The target is a bacterial protein containing a type IV restriction endonuclease Mrr domain. Its binding site combines two helical stretches with neighboring loops, and mixes arginines, serines, acidic residues and hydrophobic side chains.

Target sequence: MVSAIHDFFRERPHDFERCAASLARMLIPDIVGVDVTRPSRDGGRDAIGRMKIGRGHSAVLVDFALEAKCYGLGNSVGVREMSRLISRLRHRQFGILVTTSFVDSQAYREIKEDQHPIVVVSAIDIVDILKSHGHGDVDDVRRWLVTEFRNA

The starting design is a helical minibinder of 93 residues: QNFTEEEAERFLRGAEKGEEKFLRNPELLASVLERVVESDKLFDIVDYLAKHNEKFRKMLRRIVENLLERSPEHRRLAEGFLFLVDAYDRANQ

Folding the sequences together gives this model.
Amino acid sequence: MVSAIHDFFRERPHDFERCAASLARMLIPDIVGVDVTRPSRDGGRDAIGRMKIGRGHSAVLVDFALEAKCYGLGNSVGVREMSRLISRLRHRQFGILVTTSFVDSQAYREIKEDQHPIVVVSAIDIVDILKSHGHGDVDDVRRWLVTEFRNA
Amino acid sequence: QNFTEEEAERFLRGAEKGEEKFLRNPELLASVLERVVESDKLFDIVDYLAKHNEKFRKMLRRIVENLLERSPEHRRLAEGFLFLVDAYDRANQ
Repeated sequence: MVSAIHDFFRERPHDFERCAASLARMLIPDIVGVDVTRPSRDGGRDAIGRMKIGRGHSAVLVDFALEAKCYGLGNSVGVREMSRLISRLRHRQFGILVTTSFVDSQAYREIKEDQHPIVVVSAIDIVDILKSHGHGDVDDVRRWLVTEFRNA
Repeated sequence: QNFTEEEAERFLRGAEKGEEKFLRNPELLASVLERVVESDKLFDIVDYLAKHNEKFRKMLRRIVENLLERSPEHRRLAEGFLFLVDAYDRANQ
């Protein structure tokens, strides 16, 4: 399932940010939007989004940063990637990391112990998200990928 | 004070050699670190140096601590680099 996502985006790394944004919106329905089109100085894109807290006219929007890492399972997300996401938070209230791999044990422990406001969406979480949204097997996931992301 | 990638790289190379002139100016420190965060190349250089060069890691810690003390508007930036140096200090114990 996750390997199908990794294979789909292997030669399209910038397009994985759109997939990561969709997965984040599936996980957190109160996300009102994710902008994956902002340029960065490296010619890449800075992904940011906003989430609604509360109801009606008293609700507030909070900003978050999104980091998307389309890695194979042999390549974990480590301290390097987490430090960069934390630095990019700036004025924002939290960050979301979406990866087709996993966060290594040191990086994960450091995030939790230091209480950095980072939501981790790893390979296991992606599987759970997709199953709960009607994409229960590899063929369902491949159809979803082609339907939503092929023409980006 | 927005640095080009080449200007920021020169500062990092000077810092690697032990130059401490930018430790005295928190706005300069913040500008360099912001440029580093926006560059895959520069961030990889800083990550490599912080991991493998104890002198650079100690200097980067001093930069970060100075920035946190004197520039509250750059708290997130400094917290990210503090996360990096803390992790590598623990890994080398």

Every structure and every effect on binding described here comes from computation, with no experiment behind it. Each trial alters the template, meaning the best design so far, and all substitutions are in the binder.

Q: Binder L84, in helix 5, rests against target S83. Does L84->H reduce predicted affinity?

A: No, predicted affinity seems steady, and the template stays. Histidine reaches target V79 and hydrogen-bonds to S83, but burying a polar ring may cost as much as these contacts return.

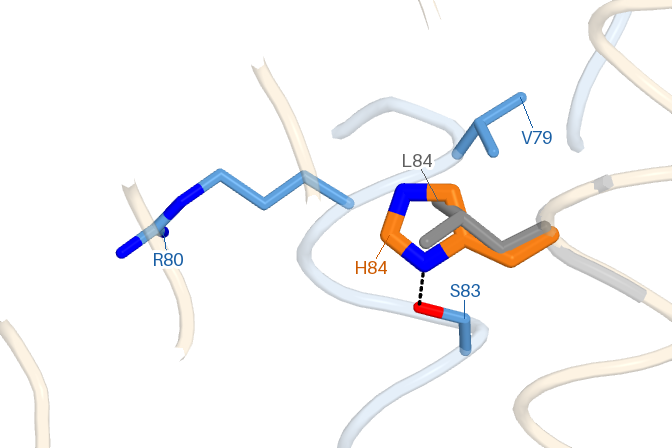
L84->H near target V79, R80 and S83, with the old side chain gray, the new one orange and target residues blue. Only one of the repeated predictions is pictured each time, with dashes for its possible hydrogen bonds; some don't hold up in repeat predictions, and the text doesn't count them.

Q: Binder E5, in helix 1, lies near the like charge of target D42. Would E5->N be expected to raise or lower binding?

A: Neither; it would likely leave binding unchanged. The neutral asparagine only grazes target R41 and D42, and the repulsion it removes is probably weak.

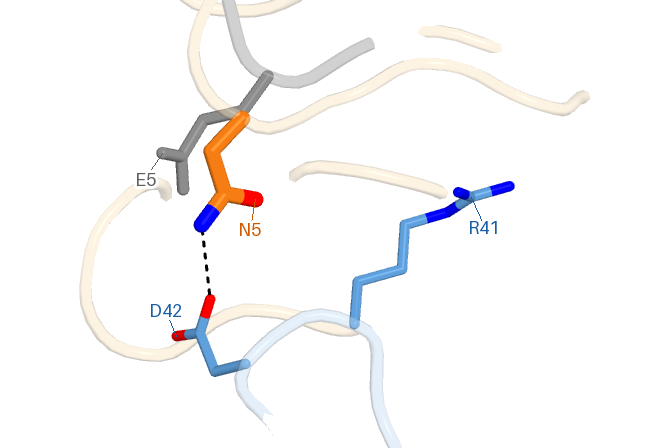
E5->N near target R41 and D42.

Q: Binder F43, in helix 3, lies against target R80, S83 and R84, while binder L84 meets target S83. Does F43->W + L84->Y leave predicted binding better or worse?

A: Worse. Tryptophan loses target R84, and tyrosine trades S83 for V79. The larger rings may fit poorly, though neither can be blamed alone.

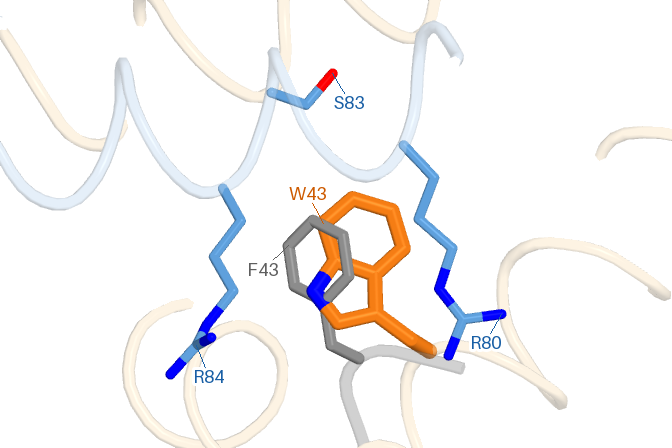
F43->W near target R80, S83 and R84.

Q: Binder E79, in helix 5, only brushes target I86. Does E79->V reduce predicted affinity?

A: Yes, it seems to decrease. Valine sits at the fringe of target I86 and H116, and such faint contacts do not explain the loss.

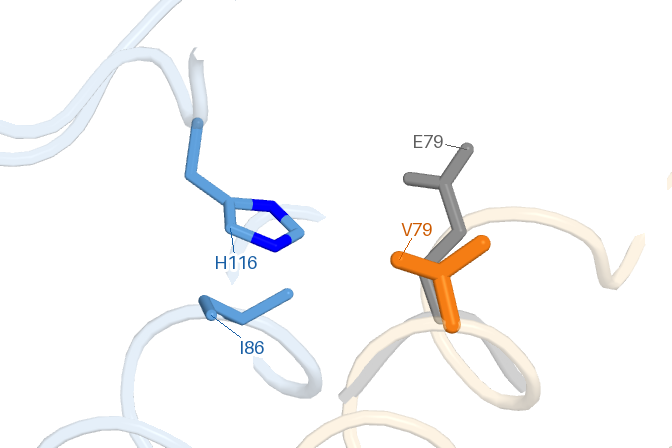
E79->V near target I86 and H116.

Q: Binder R76, in helix 5, leans on target L89 and R90 and hydrogen-bonds to the backbone of R92. Would R76->W be expected to raise or lower binding?

A: Lower it, most likely. Tryptophan keeps the packing, with its hydrogen bond moving to the backbone of target R90. The salt bridge from binder E34 to target R90 and the hydrogen bond from binder L77 to target S87 both vanish, so the bulky ring may unsettle its neighbors.

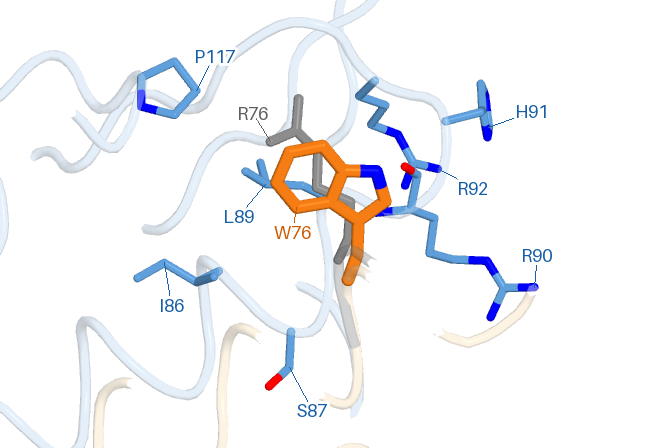
R76->W near target L89, R90 and R92.

Q: Binder L77, also in helix 5, shares a backbone hydrogen bond with target S87. Is predicted binding better or worse with L77->F?

A: Worse. Phenylalanine has little contact with target S87, and binder R76 loses its hydrogen bond to target R92. The ring may shift how the helix sits.

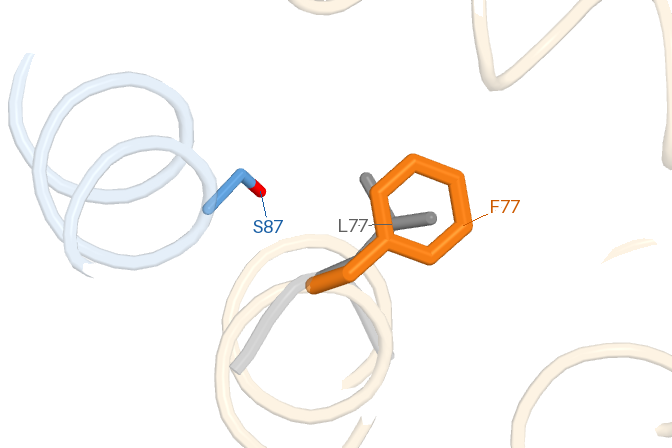
L77->F beside target S87.

Q: Binder G80, in helix 5, faces target S83, I86 and S87 with minimal contact. Does G80->L reduce predicted affinity?

A: Yes, it seems to fall sharply, and the model cannot place the binder with confidence. Glycine probably lets the two helices approach closely, leaving no room for leucine.

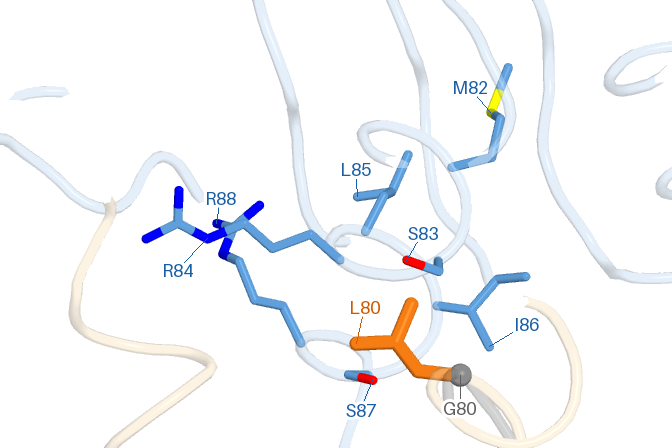
G80->L, laid onto the template's pose, near target S83, I86 and S87.

Q: Binder R75, in helix 5, makes no consistent contact with the target. Would R75->P be expected to raise or lower binding?

A: Lower it greatly, most likely, and no reliable bound arrangement emerges. Proline lacks the backbone hydrogen a helix needs, so it may distort the segment carrying binder R76 and L77.

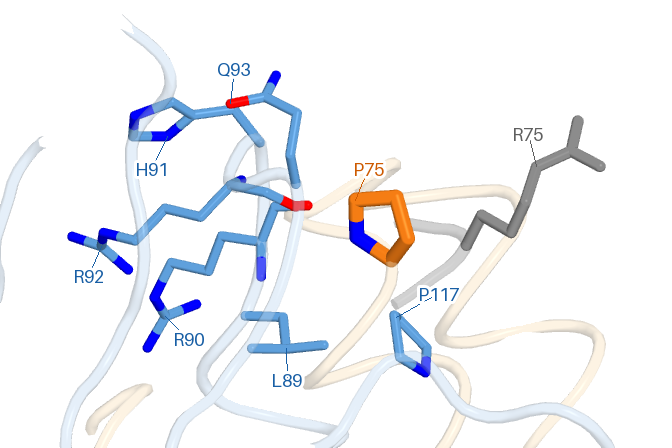
R75->P, laid onto the template's pose, near target L89, R90 and R92.

Q: Binder V37, in helix 2, nestles against target S87 and R88 and makes a backbone hydrogen bond with R84. Does V37->F leave predicted binding better or worse?

A: Worse. Of these partners, phenylalanine keeps only target S87, which suggests that the space is too tight for a ring.

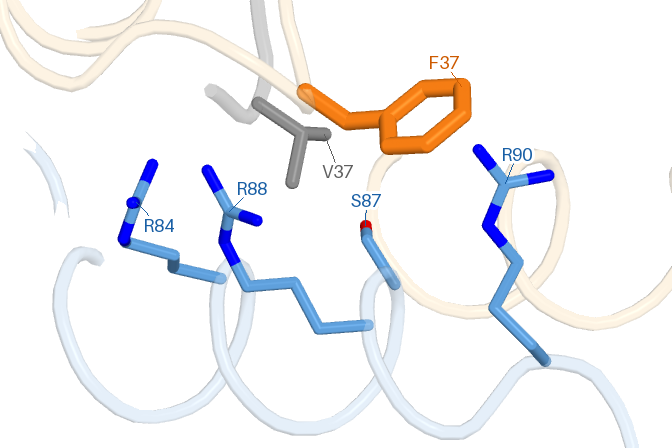
V37->F near target R84, S87 and R88.

Q: Binder F81, in helix 5, is only just within reach of target S87. Does F81->H reduce predicted affinity?

A: No, it seems steady. Histidine is equally peripheral, so this position probably contributes little directly. Binder L77 loses its hydrogen bond to target S87 at no evident cost.

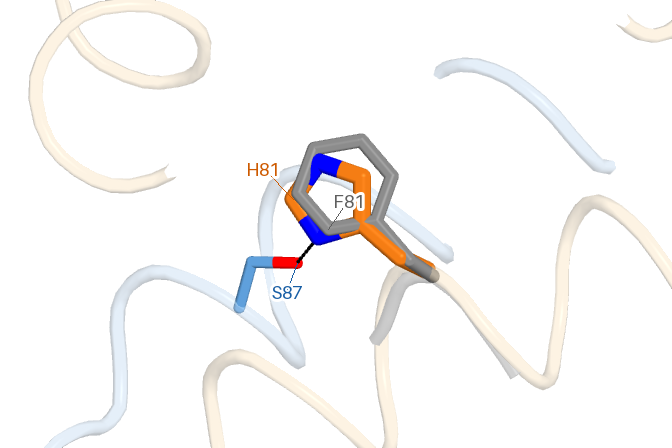
F81->H beside target S87.

Q: Binder L84 still rests on target S83. Would L84->M be expected to raise or lower binding?

A: Raise it, most likely, and this design becomes the template. Methionine covers both target V79 and S83. Histidine reaches both too without a gain, so the advantage may lie in offering the valine a flexible, nonpolar partner.

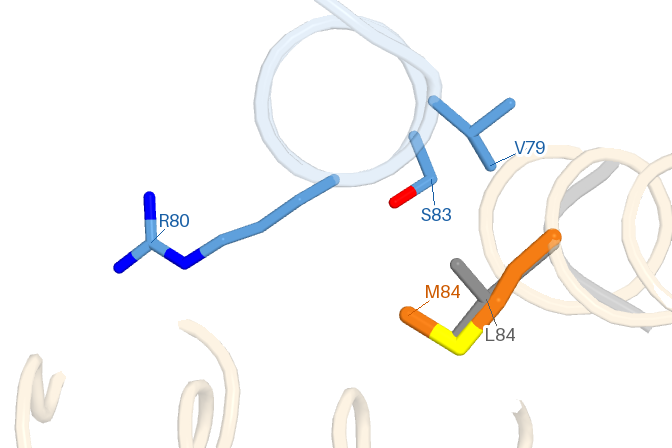
L84->M near target V79, R80 and S83.

Q: In this template, binder E38 in helix 2 forms a salt bridge with target R90, and binder F43 lies against target R80, S83 and R84. Is predicted binding better or worse with E38->R + F43->L?

A: Much worse. The new arginine pairs with target D46, but gives up the R90 bridge and sits near the positive R41. Leucine loses target S83. Both charge reversal and reduced packing may contribute, and the trial cannot separate them.

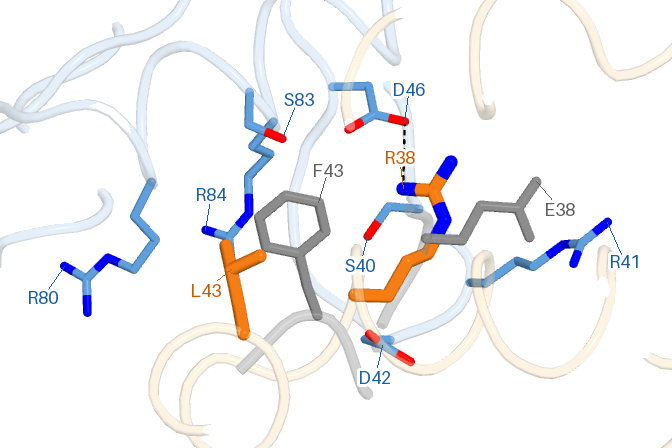
E38->R + F43->L near target R41, D42, D46, R80, S83 and R84.

Q: Binder E79 now skims target I86 and H116. Does E79->H reduce predicted affinity?

A: Yes, it seems to decrease. Histidine has the same faint contacts, which again explain little. Both replacements at this position remove a negative charge, which may matter near an arginine-rich surface.

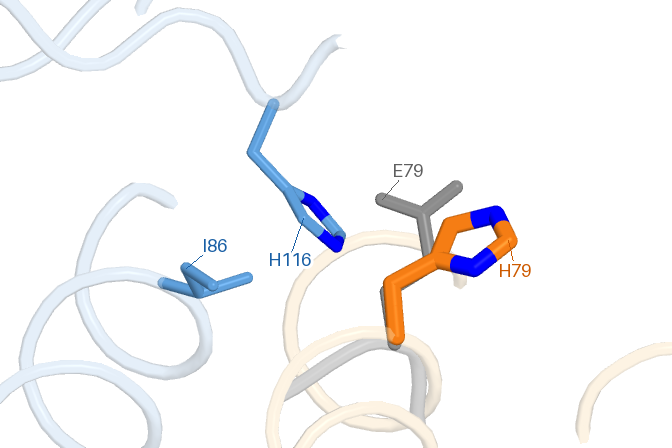
E79->H near target I86 and H116.

Q: Binder F83, in helix 5, spreads across target V79, M82, S83, I86, E110, I111 and H116. Would F83->L be expected to raise or lower binding?

A: Neither; binding would likely stay about the same, so the template keeps F83. Leucine retains only target S83 and E110. New backbone hydrogen bonds, from binder G80 to target S83 and binder D40 to target D42, may offset the lost packing.

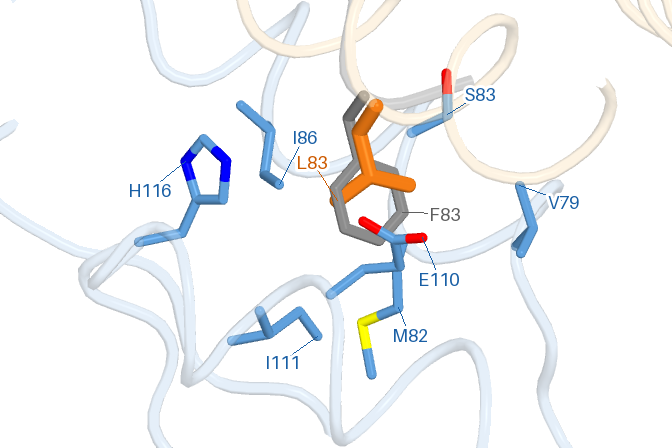
F83->L among target V79, M82, S83, I86, E110, I111 and H116.

Q: Binder A87, in helix 5, touches target V79 and makes a backbone hydrogen bond with Q106. Does A87->M leave predicted binding better or worse?

A: Better, and M87 joins M84 in the template. The hydrogen bond goes, but methionine lies across target V79, Q106, A107 and E110. It probably fills space that alanine leaves empty between the target's helices.

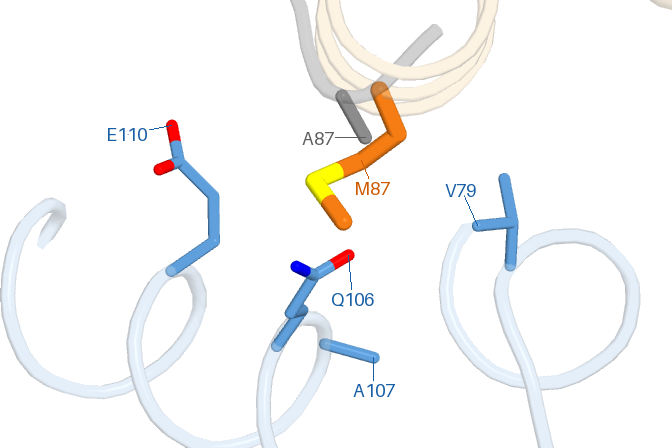
A87->M near target V79, Q106, A107 and E110.

Q: Binder V37 retains its contacts with target R84, S87 and R88. Does V37->I reduce predicted affinity?

A: No, it seems steady, and valine stays. Isoleucine preserves both the packing and the backbone hydrogen bond. The site appears to accept a slightly larger branched side chain more readily than phenylalanine's ring.

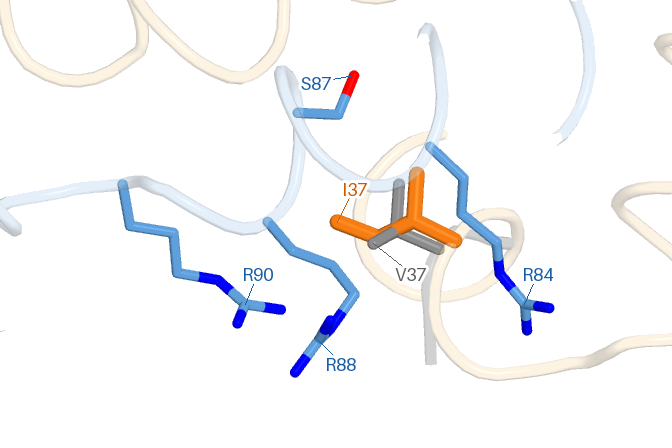
V37->I near target R84, S87 and R88.

Q: In the current template, binder R76 leans on target L89 and R90. Would R76->H be expected to raise or lower binding?

A: Neither; it would likely leave binding unchanged, and arginine stays. Histidine keeps both partners and adds target S87, while the bridge from binder E38 to target R90 and the bond from binder L77 to target S87 are lost. Given the tryptophan result, size may matter more here than charge.

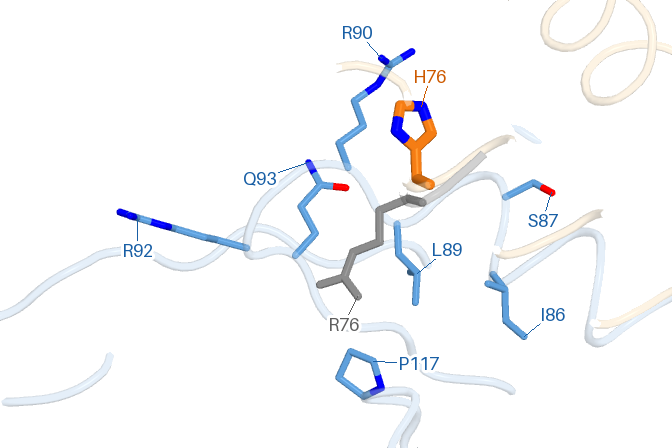
R76->H near target S87, L89 and R90.

Q: Binder S39, in the loop between helices 2 and 3, grazes target D42 and R84, while binder D47 in helix 3 rests on target R80. Is predicted binding better or worse with S39->Q + D47->N?

A: Better, and both substitutions are kept. Glutamine settles against target R41 and D42, and asparagine maintains the contact with R80. Glutamine's longer reach is a plausible cause, but neither substitution is tested alone.

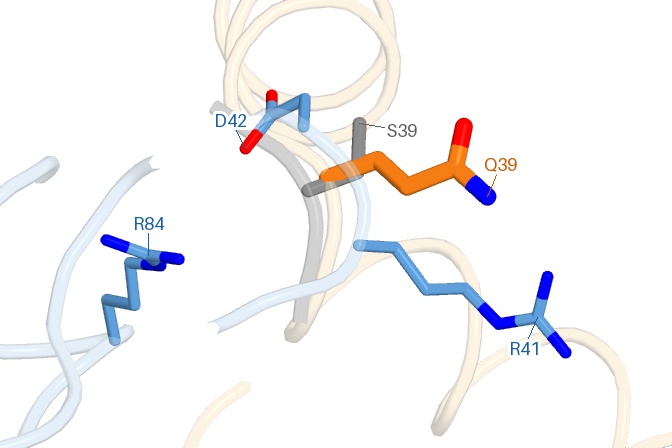
S39->Q near target R41, D42 and R84.

The best design overall carries S39->Q + D47->N + L84->M + A87->M. It is predicted to bind far better than the starting design, and its interface is modelled with confidence.

Final sequence: QNFTEEEAERFLRGAEKGEEKFLRNPELLASVLERVVEQDKLFDIVNYLAKHNEKFRKMLRRIVENLLERSPEHRRLAEGFLFMVDMYDRANQ

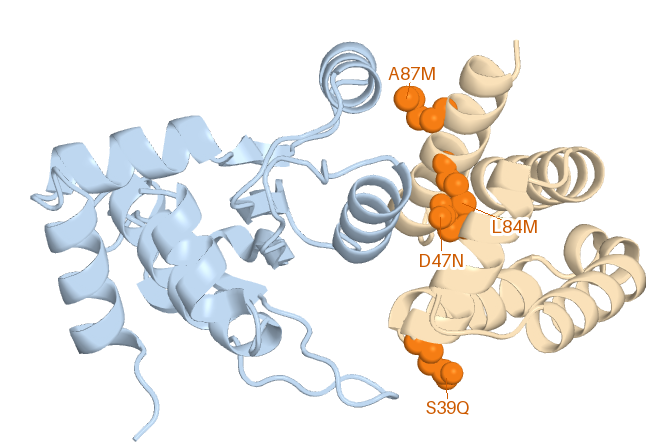
The whole final complex, with the target pale blue, the binder pale orange and the side chains that differ from the start as orange spheres.

The predictions favor flexible, nonpolar side chains around target V79, supplied by methionines at binder positions 84 and 87, the latter extending to target Q106, A107 and E110. Beside them, binder F83 covers the patch around target M82, I86 and I111, although leucine does about as well. Where the helices approach closely, the predictions favor glycine at binder position 80 and valine or isoleucine at 37. Binder F43 lies over target R80, S83 and R84, and is replaced only in paired trials, both unfavorable.

The modelled interface also meets the target's charges with opposite ones. Binder E34 and E38 pair with target R90, and E38 with R41 as well. Binder D40 pairs with target R84, binder D44 with target R80, and binder R90 with target E110. The neutral, polar binder Q39 and N47 are favored as a pair.

The predictions argue against leucine at binder position 80, proline at 75, phenylalanine at 37 or 77, tryptophan at 76, and valine or histidine in place of E79. They also strongly disfavor reversing the charge at binder position 38 while shrinking the side chain at 43.